# Side-chain substitutions in a nanobody designed against ribosomal protein uL22

Target, large ribosomal subunit protein uL22 from Myxococcia: MAQAVLRQFRESPRRLRVVAGMIRGKSVASALTILKLQQRKAAVVLTKVLNSAVANATENEKADADKLFVTRVCVDGGTVQRRFMPRAQGRANRLNRRTAHITVVVDLPEE

Starting nanobody: QVQLQESGGGLVQAGGSLRLSCAASGNISNSIMMGWYRQAPGKEREFVAAIYWGDFIRYADSVKGRFTISRDNAKNTVYLQMNSLKPEDTAVYYCASGAGSYWGQGTQVTVSS

Folding the sequences together gives this model.
């Protein structure tokens, strides 16, 4: 079992969860193909996190990359630093941006 | 089924360079990882470098900045350029697909002082 985590990515958790659902439970090969077909920022970042999880499995646990499955994909809401300008008015300063934490777990299938 | 054949090993003086090649046969288009491992006498095989899906590249800390992995898809070949070689780089180098499902026969690299 190996994982990778990306914290405080500046994208809404909702957009990330749509793409995460497409790859949950798939083989890594199928997941990478699914992500390649998506033309979204969320798919690009999930590909990066998935690649990191696969590399951790192969390099540290010597797992066969061709046999790995995506066993877990978690997208959690991140924190946002909120700043308010005293007595300021207008729409020029929308400082609240949603962030997300992304966790991808890969493992070998049970026999 | 993938067959792998390494070449380019040999004897080289410390500070020298060597380029390893790994010719693959069979269908590797679905392979998620192509890489290099090495095994020195009396030691376990260790990771050296790999190319993952989409040209995502990883190196072992001991070779970062000295070794470069690359791939030529038209030739179905993976290369390992090894610069600034040290005696501790002496090992049999193996090309691998899938980190252990398919291995080549290995090529000996010997770095003399």
């Amino acid at each position: 079992m190996a994982q990778a985590v990306l914290r405080q990515f500046r994208e809404s958790p909702r957009r990330l969860r749509v793409v995460a659902g497409m790859i949950r439970g798939k083989s890594v090969a199928s997941a990478l193909t699914i992500l390649k077909l998506q033309q979204r920022k969320a798919a690009v970042v999930l590909t990066k996190v998935l690649n990191s999880a696969v590399a951790n499995a192969t390099e540290n646990e010597k797992a066969d990359a061709d046999k790995l499955f995506v066993t877990r994909v978690c997208v959690d809401g991140g924190t946002v630093q909120r700043r308010f300008m005293p007595r300021a008015q207008g729409r020029a300063n929308r400082l609240n941006r949603r962030t997300a934490h992304i966790t991808v777990v890969v493992d070998l299938p049970e026999e | 089924q993938v067959q792998l054949q390494e070449s380019g090993g040999g004897l080289v003086q410390a500070g020298g360079s060597l380029r390893l090649s790994c010719a693959a046969s069979g269908n590797i288009s679905n392979s998620i990882m192509m890489g290099w491992y090495r095994q020195a006498p009396g030691k376990e095989r260790e990771f050296v470098a790999a190319i993952y899906w989409g040209d995502f590249i990883r190196y072992a800390d001991s070779v970062k900045g000295r070794f470069t992995i690359s791939r030529d898809n038209a030739k179905n070949t993976v290369y390992l350029q090894m610069n600034s070689l040290k005696p501790e780089d002496t090992a049999v180098y193996y090309c691998a697909s899938g980190a252990g499902s398919y291995w080549g026969q290995g090529t000996q690299v010997t770095v003399s002082s």

The site combines helical target residues, including V28, A29, L32 and a stretch from N51 to E59, with a loop from K62 to D66. The binder's CDR1 meets the hydrophobic patch around V28, CDR2 lies along the helical stretch, and CDR3 reaches the loop. Numbering is sequential along each chain, not by an antibody scheme.

All structures here are models, and every effect on binding is predicted rather than measured. Each trial alters the parent sequence, meaning the best design so far.

## 1. Position 58

The first substitution is R to K at position 58 in CDR2. Binder R58 packs against target A55 and E59, hydrogen-bonds to N56 and forms a salt bridge with E59. The variant scores far below the parent sequence and has no reliable modelled pose. Lysine keeps the charge, so arginine's reach and broad guanidinium group probably matter.

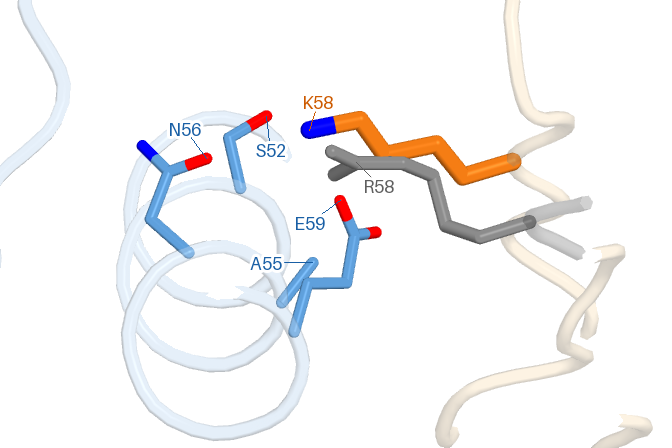
R to K at position 58 near target A55, N56 and E59, with the old side chain gray, the new one orange and target residues blue. Dashes in these pictures mark polar contacts in a single prediction; the discussion ignores those that don't recur across predictions.

## 2. Positions 32 and 58

I to R at position 32 in CDR1 accompanies R to K at position 58. Binder I32 touches target V28, A29, L32 and A65, while R58 pairs with target E59. The predicted loss is large, and the binder cannot be placed with confidence. The lysine is damaging alone, so the effect of arginine at 32 is unresolved.

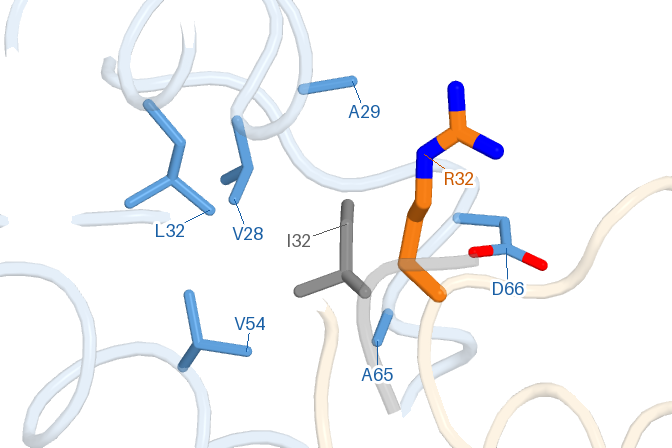
I to R at position 32, with target V28, A29, L32 and A65.

## 3. Positions 31 and 99

This trial combines S to T at position 31 with A to G at position 99. Binder S31 has no stable contact, and A99 in CDR3 rests on target T58. The variant outperforms in silico and becomes the parent sequence. Binder T31 also lacks a stable contact, and G99 only grazes target T58, K62, A63 and A65. Glycine may let CDR3 settle more easily, but the contacts do not explain the gain, and neither substitution is isolated.

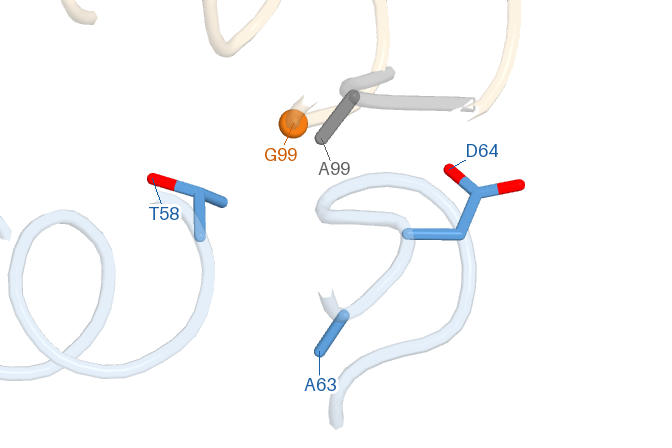
A to G at position 99, with target T58, A63 and D64.

## 4. Positions 32 and 102

I to N at position 32 is paired with Y to W at position 102. Binder I32 now packs against target V28, A29 and A65, and Y102 brushes D66. The modelled interaction gets much weaker, with no dependable pose. A polar amide probably suits the hydrophobic patch poorly, though the tryptophan may contribute.

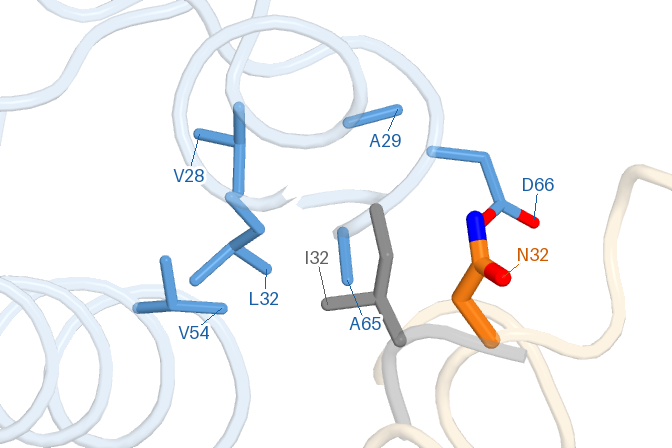
I to N at position 32, with target V28, A29 and A65.

## 5. Position 98

The substitution is G to V at position 98, where the binder's backbone hydrogen-bonds to that of target A65. The predicted effect is strongly negative, and no convincing complex emerges. A branched side chain may obstruct this close approach or disfavor the required backbone shape.

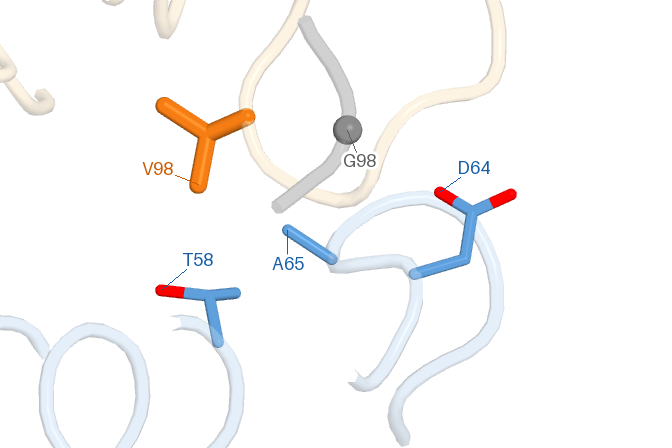
G to V at position 98, with target T58, D64 and A65.

## 6. Position 32

I to H at position 32 replaces the side chain resting on target V28, A29 and A65. The variant underperforms badly in silico, and its placement is uncertain. As a lone substitution, it suggests that this patch prefers an aliphatic group to a polar ring.

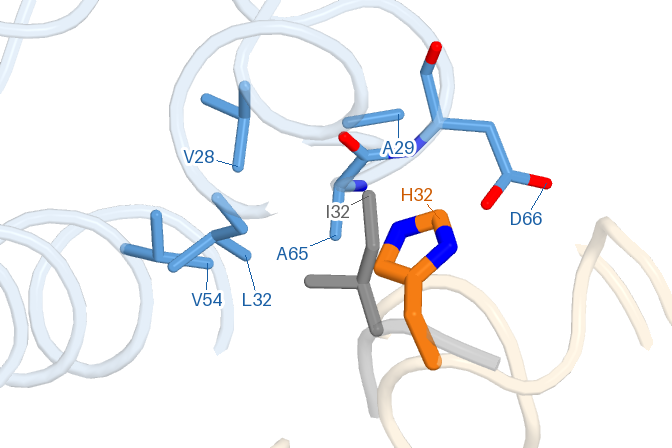
I to H at position 32, with target V28, A29 and A65.

## 7. Position 33

M to I at position 33 alters a CDR1 residue that only skims target A65. A large predicted loss follows, with no trustworthy pose. So light a contact does not explain it; methionine may instead support the binder's loop conformations.

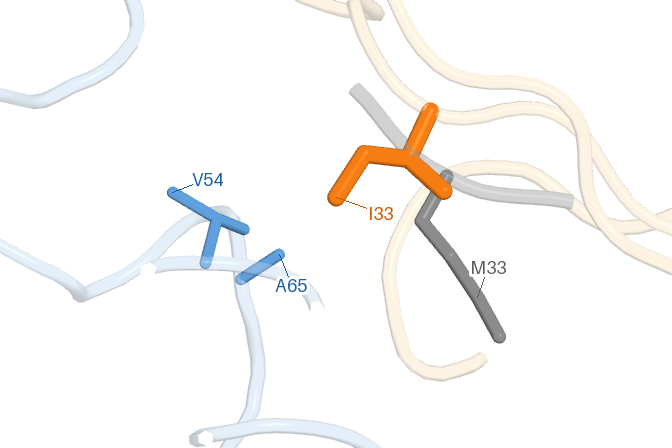
M to I at position 33, with target V54 and A65.

## 8. Positions 56 and 58

F to L at position 56 joins R to V at position 58. Binder F56 lies on target N51 and S52, and R58 engages target A55, N56 and E59. The pair scores far below the parent sequence and yields no reliable pose. Valine cannot form the salt bridge and leucine offers less packing surface, so either could be responsible.

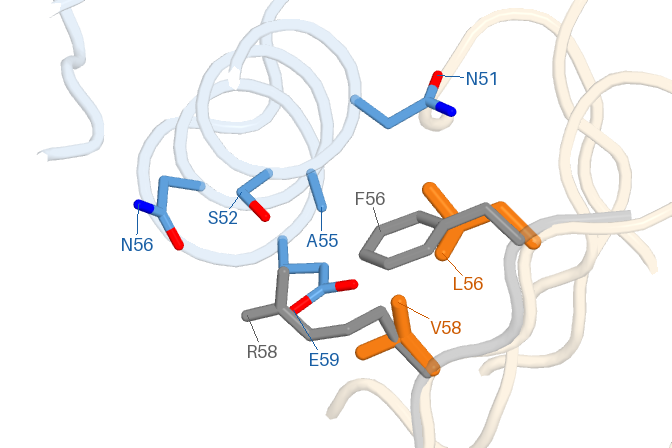
F to L at position 56 and R to V at position 58, overlaid on the parent's pose near target N51, S52, A55, N56 and E59.

## 9. Positions 54 and 101

G to F at position 54 comes with S to G at position 101. Binder G54 makes no lasting contact, while S101 touches target D64. The modelled interaction gets stronger, and both substitutions carry forward.

Binder F54 packs against target L32 and K36, and G101 retains only light contact with D64. Binder T31 and the I32 backbone gain hydrogen bonds to target D66, and W53 gains packing on A29. The binder loses hydrogen bonds to target N51 and N56, and packing on S52. The added ring plausibly covers exposed hydrophobic surface, but the credit cannot be divided between the substitutions.

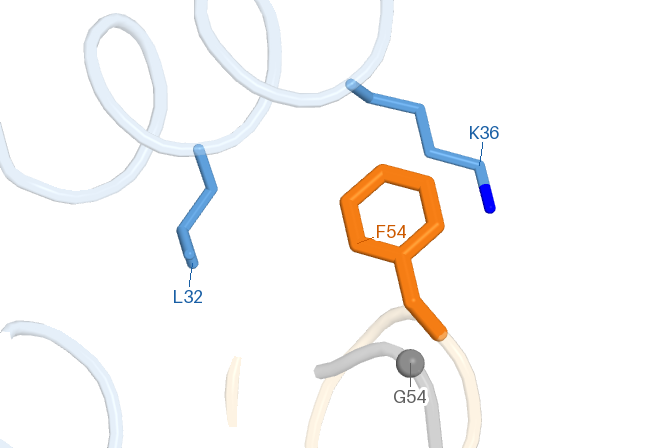
G to F at position 54, with target L32 and K36.

## 10. Positions 98 and 102

The substitutions are G to W at position 98 and Y to R at position 102. Binder G98 bonds to the backbone of target A65, and Y102 now grazes D64. This combination scores far below the parent sequence. Binder W98 packs on target A63, D64 and A65 without the backbone bond, R102 finds no steady partner, and T31 loses its bond to target D66. The added packing may be a poor exchange for those hydrogen bonds.

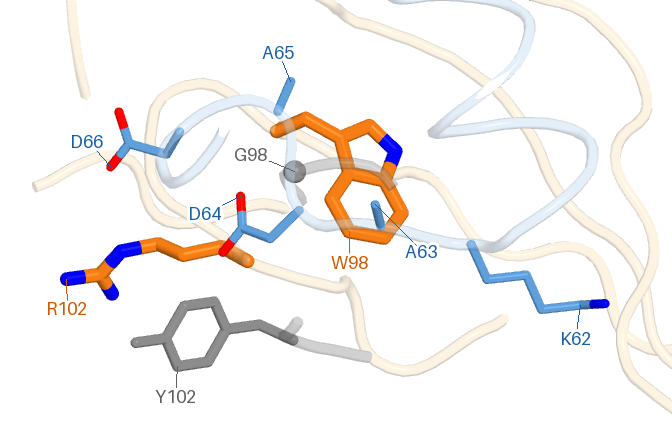
G to W at position 98 and Y to R at position 102, with target residues K62 to D66.

## 11. Positions 54 and 99

F to L at position 54 is combined with G to S at position 99. Binder F54 covers target L32 and K36, while G99 lightly meets T58, K62 and A63. The result is a large predicted loss.

Binder L54 keeps only the K36 contact. Binder S99 packs on target T58 and K62 and hydrogen-bonds to the K62 and A63 backbones, while F56 regains target S52. However, binder T31 loses its bond to target D66, and framework Y37 loses one to the target T58 backbone. The local gains may come at the cost of the wider fit.

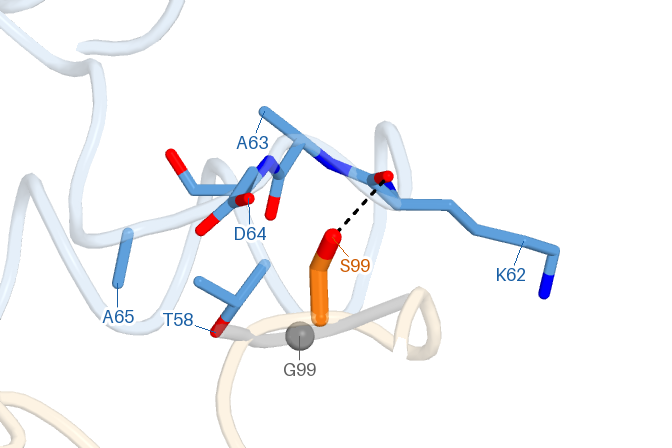
G to S at position 99, with target T58, K62 and A63.

## 12. Positions 54 and 56

This trial pairs F to K at position 54 with F to I at position 56. Binder F54 touches target L32 and K36, and F56 now touches N51 and A55. The predicted effect is strongly negative, leaving the pose undefined. Removing both rings likely costs packing, and the new lysine may repel target K36.

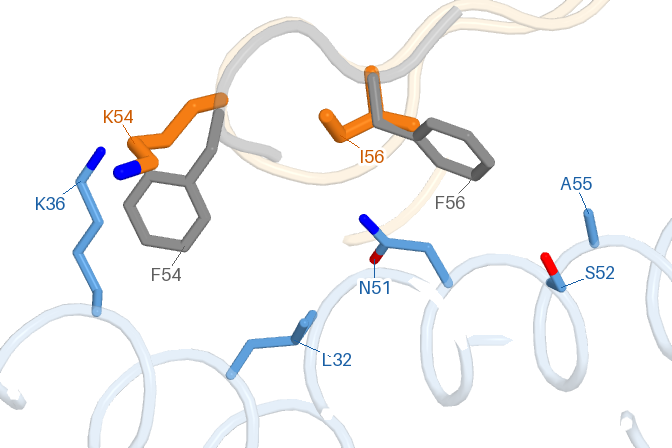
F to K at position 54 and F to I at position 56, overlaid on the parent's pose near target L32, K36, N51 and A55.

## 13. Positions 32 and 56

I to F at position 32 accompanies F to Y at position 56. Binder I32 contacts target V28, A29, A65 and, through its backbone, D66; F56 contacts N51 and A55. In silico, the variant underperforms by a wide margin. Binder F32 keeps only target V28 and A65, Y56 keeps only N51, and W53 loses A29. The bulkier side chains may disturb the fit, though their effects are inseparable.

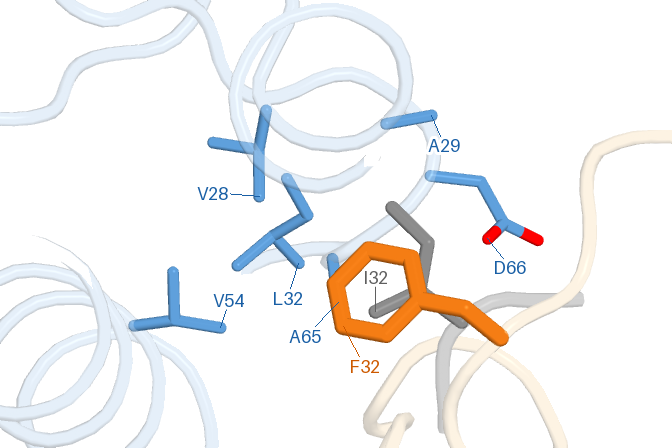
I to F at position 32, with target V28, A29, A65 and D66.

## 14. Position 58

R to V at position 58 is now tested alone. Binder R58 packs on target A55 and E59 and forms the salt bridge with E59. The modelled interaction gets far weaker, with no credible pose. Together with the lysine result, this points to a need for arginine's geometry as well as its charge.

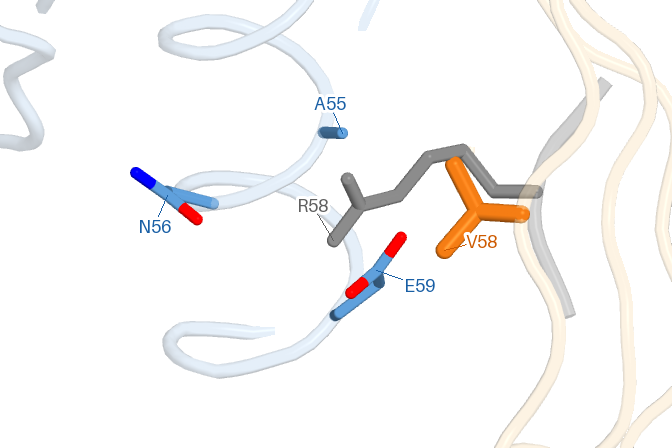
R to V at position 58, with target A55, N56 and E59.

## 15. Positions 54 and 98

F to W at position 54 comes with G to D at position 98. Binder F54 rests on target L32 and K36, and G98 bonds to the A65 backbone. The predicted loss is large, and the model settles on no firm pose. Aspartate near target D64 and D66 may be repelled, so tryptophan at 54 cannot be judged separately.

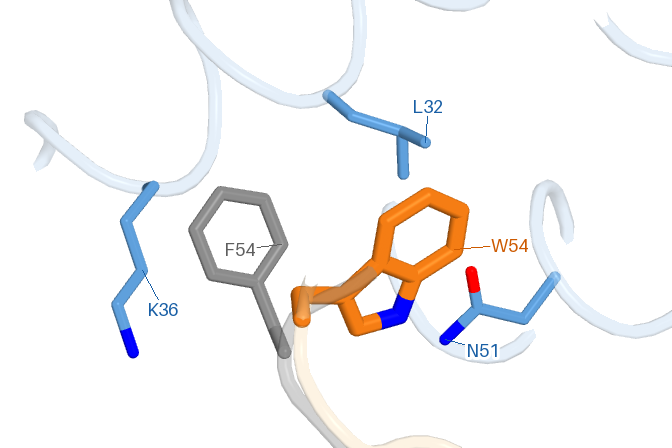
F to W at position 54, overlaid on the parent's pose near target L32, K36 and N51.

## 16. Position 98

G to S at position 98 adds a small side chain where the binder's backbone bonds to target A65. The variant scores below the parent sequence. Binder S98 packs on target A65 and D66 and hydrogen-bonds to D66. Binder I32 gains packing on D66, and the G99 backbone bonds to target D64 and D66. Yet the A65 backbone bond disappears, as do the bonds from binder T31 and Y37. Even serine appears to disturb an arrangement that glycine allows.

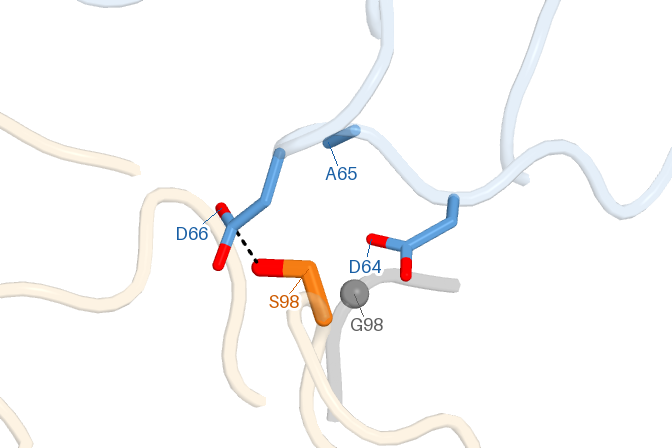
G to S at position 98, with target D64, A65 and D66.

## 17. Position 56

F to W at position 56 enlarges the ring lying on target N51 and A55. The predicted effect is positive, and the substitution is kept. Binder W56 touches the same residues, the framework R45 backbone gains a hydrogen bond to target K62, and F54 loses target L32. The broader indole may cover the helix more fully.

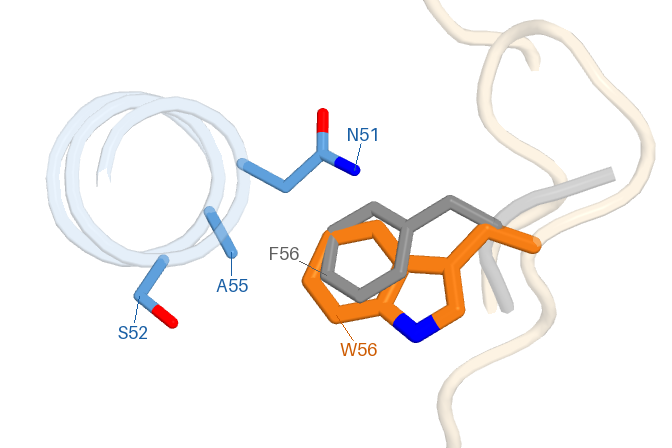
F to W at position 56, with target N51, S52 and A55.

## What the predictions favor

The best design overall: QVQLQESGGGLVQAGGSLRLSCAASGNISNTIMMGWYRQAPGKEREFVAAIYWFDWIRYADSVKGRFTISRDNAKNTVYLQMNSLKPEDTAVYYCASGGGGYWGQGTQVTVSS

It carries T31, F54, W56, G99 and G101, scores far above the starting nanobody in silico, and has a confidently modelled interface.

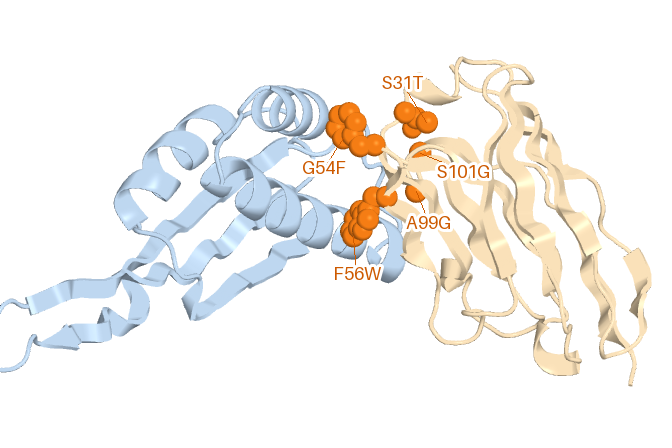
The final complex, with the target pale blue, the binder pale orange and side chains that differ from the start as orange spheres.

Along the target helices, the predictions favor binder arginine at 58 opposite target E59, aliphatic isoleucine at 32 against target V28 and A29, and tryptophan at 56 over target N51 and A55. Binder F54 adds packing on target K36, although its benefit is never isolated. Binder Y37, F47, Y52 and W53 also contact the helices but are not varied.

At the target loop, the models favor close backbone contact. Glycine at binder position 98 bonds to target A65, while binder T31 and the I32 backbone bond to target D66. Glycines at 99 and 101 are compatible with this fit.

The changes to avoid are lysine or valine at binder position 58, a polar residue at 32, isoleucine at 33 and a side chain at 98. New local contacts do not ensure a predicted gain when established hydrogen bonds are lost.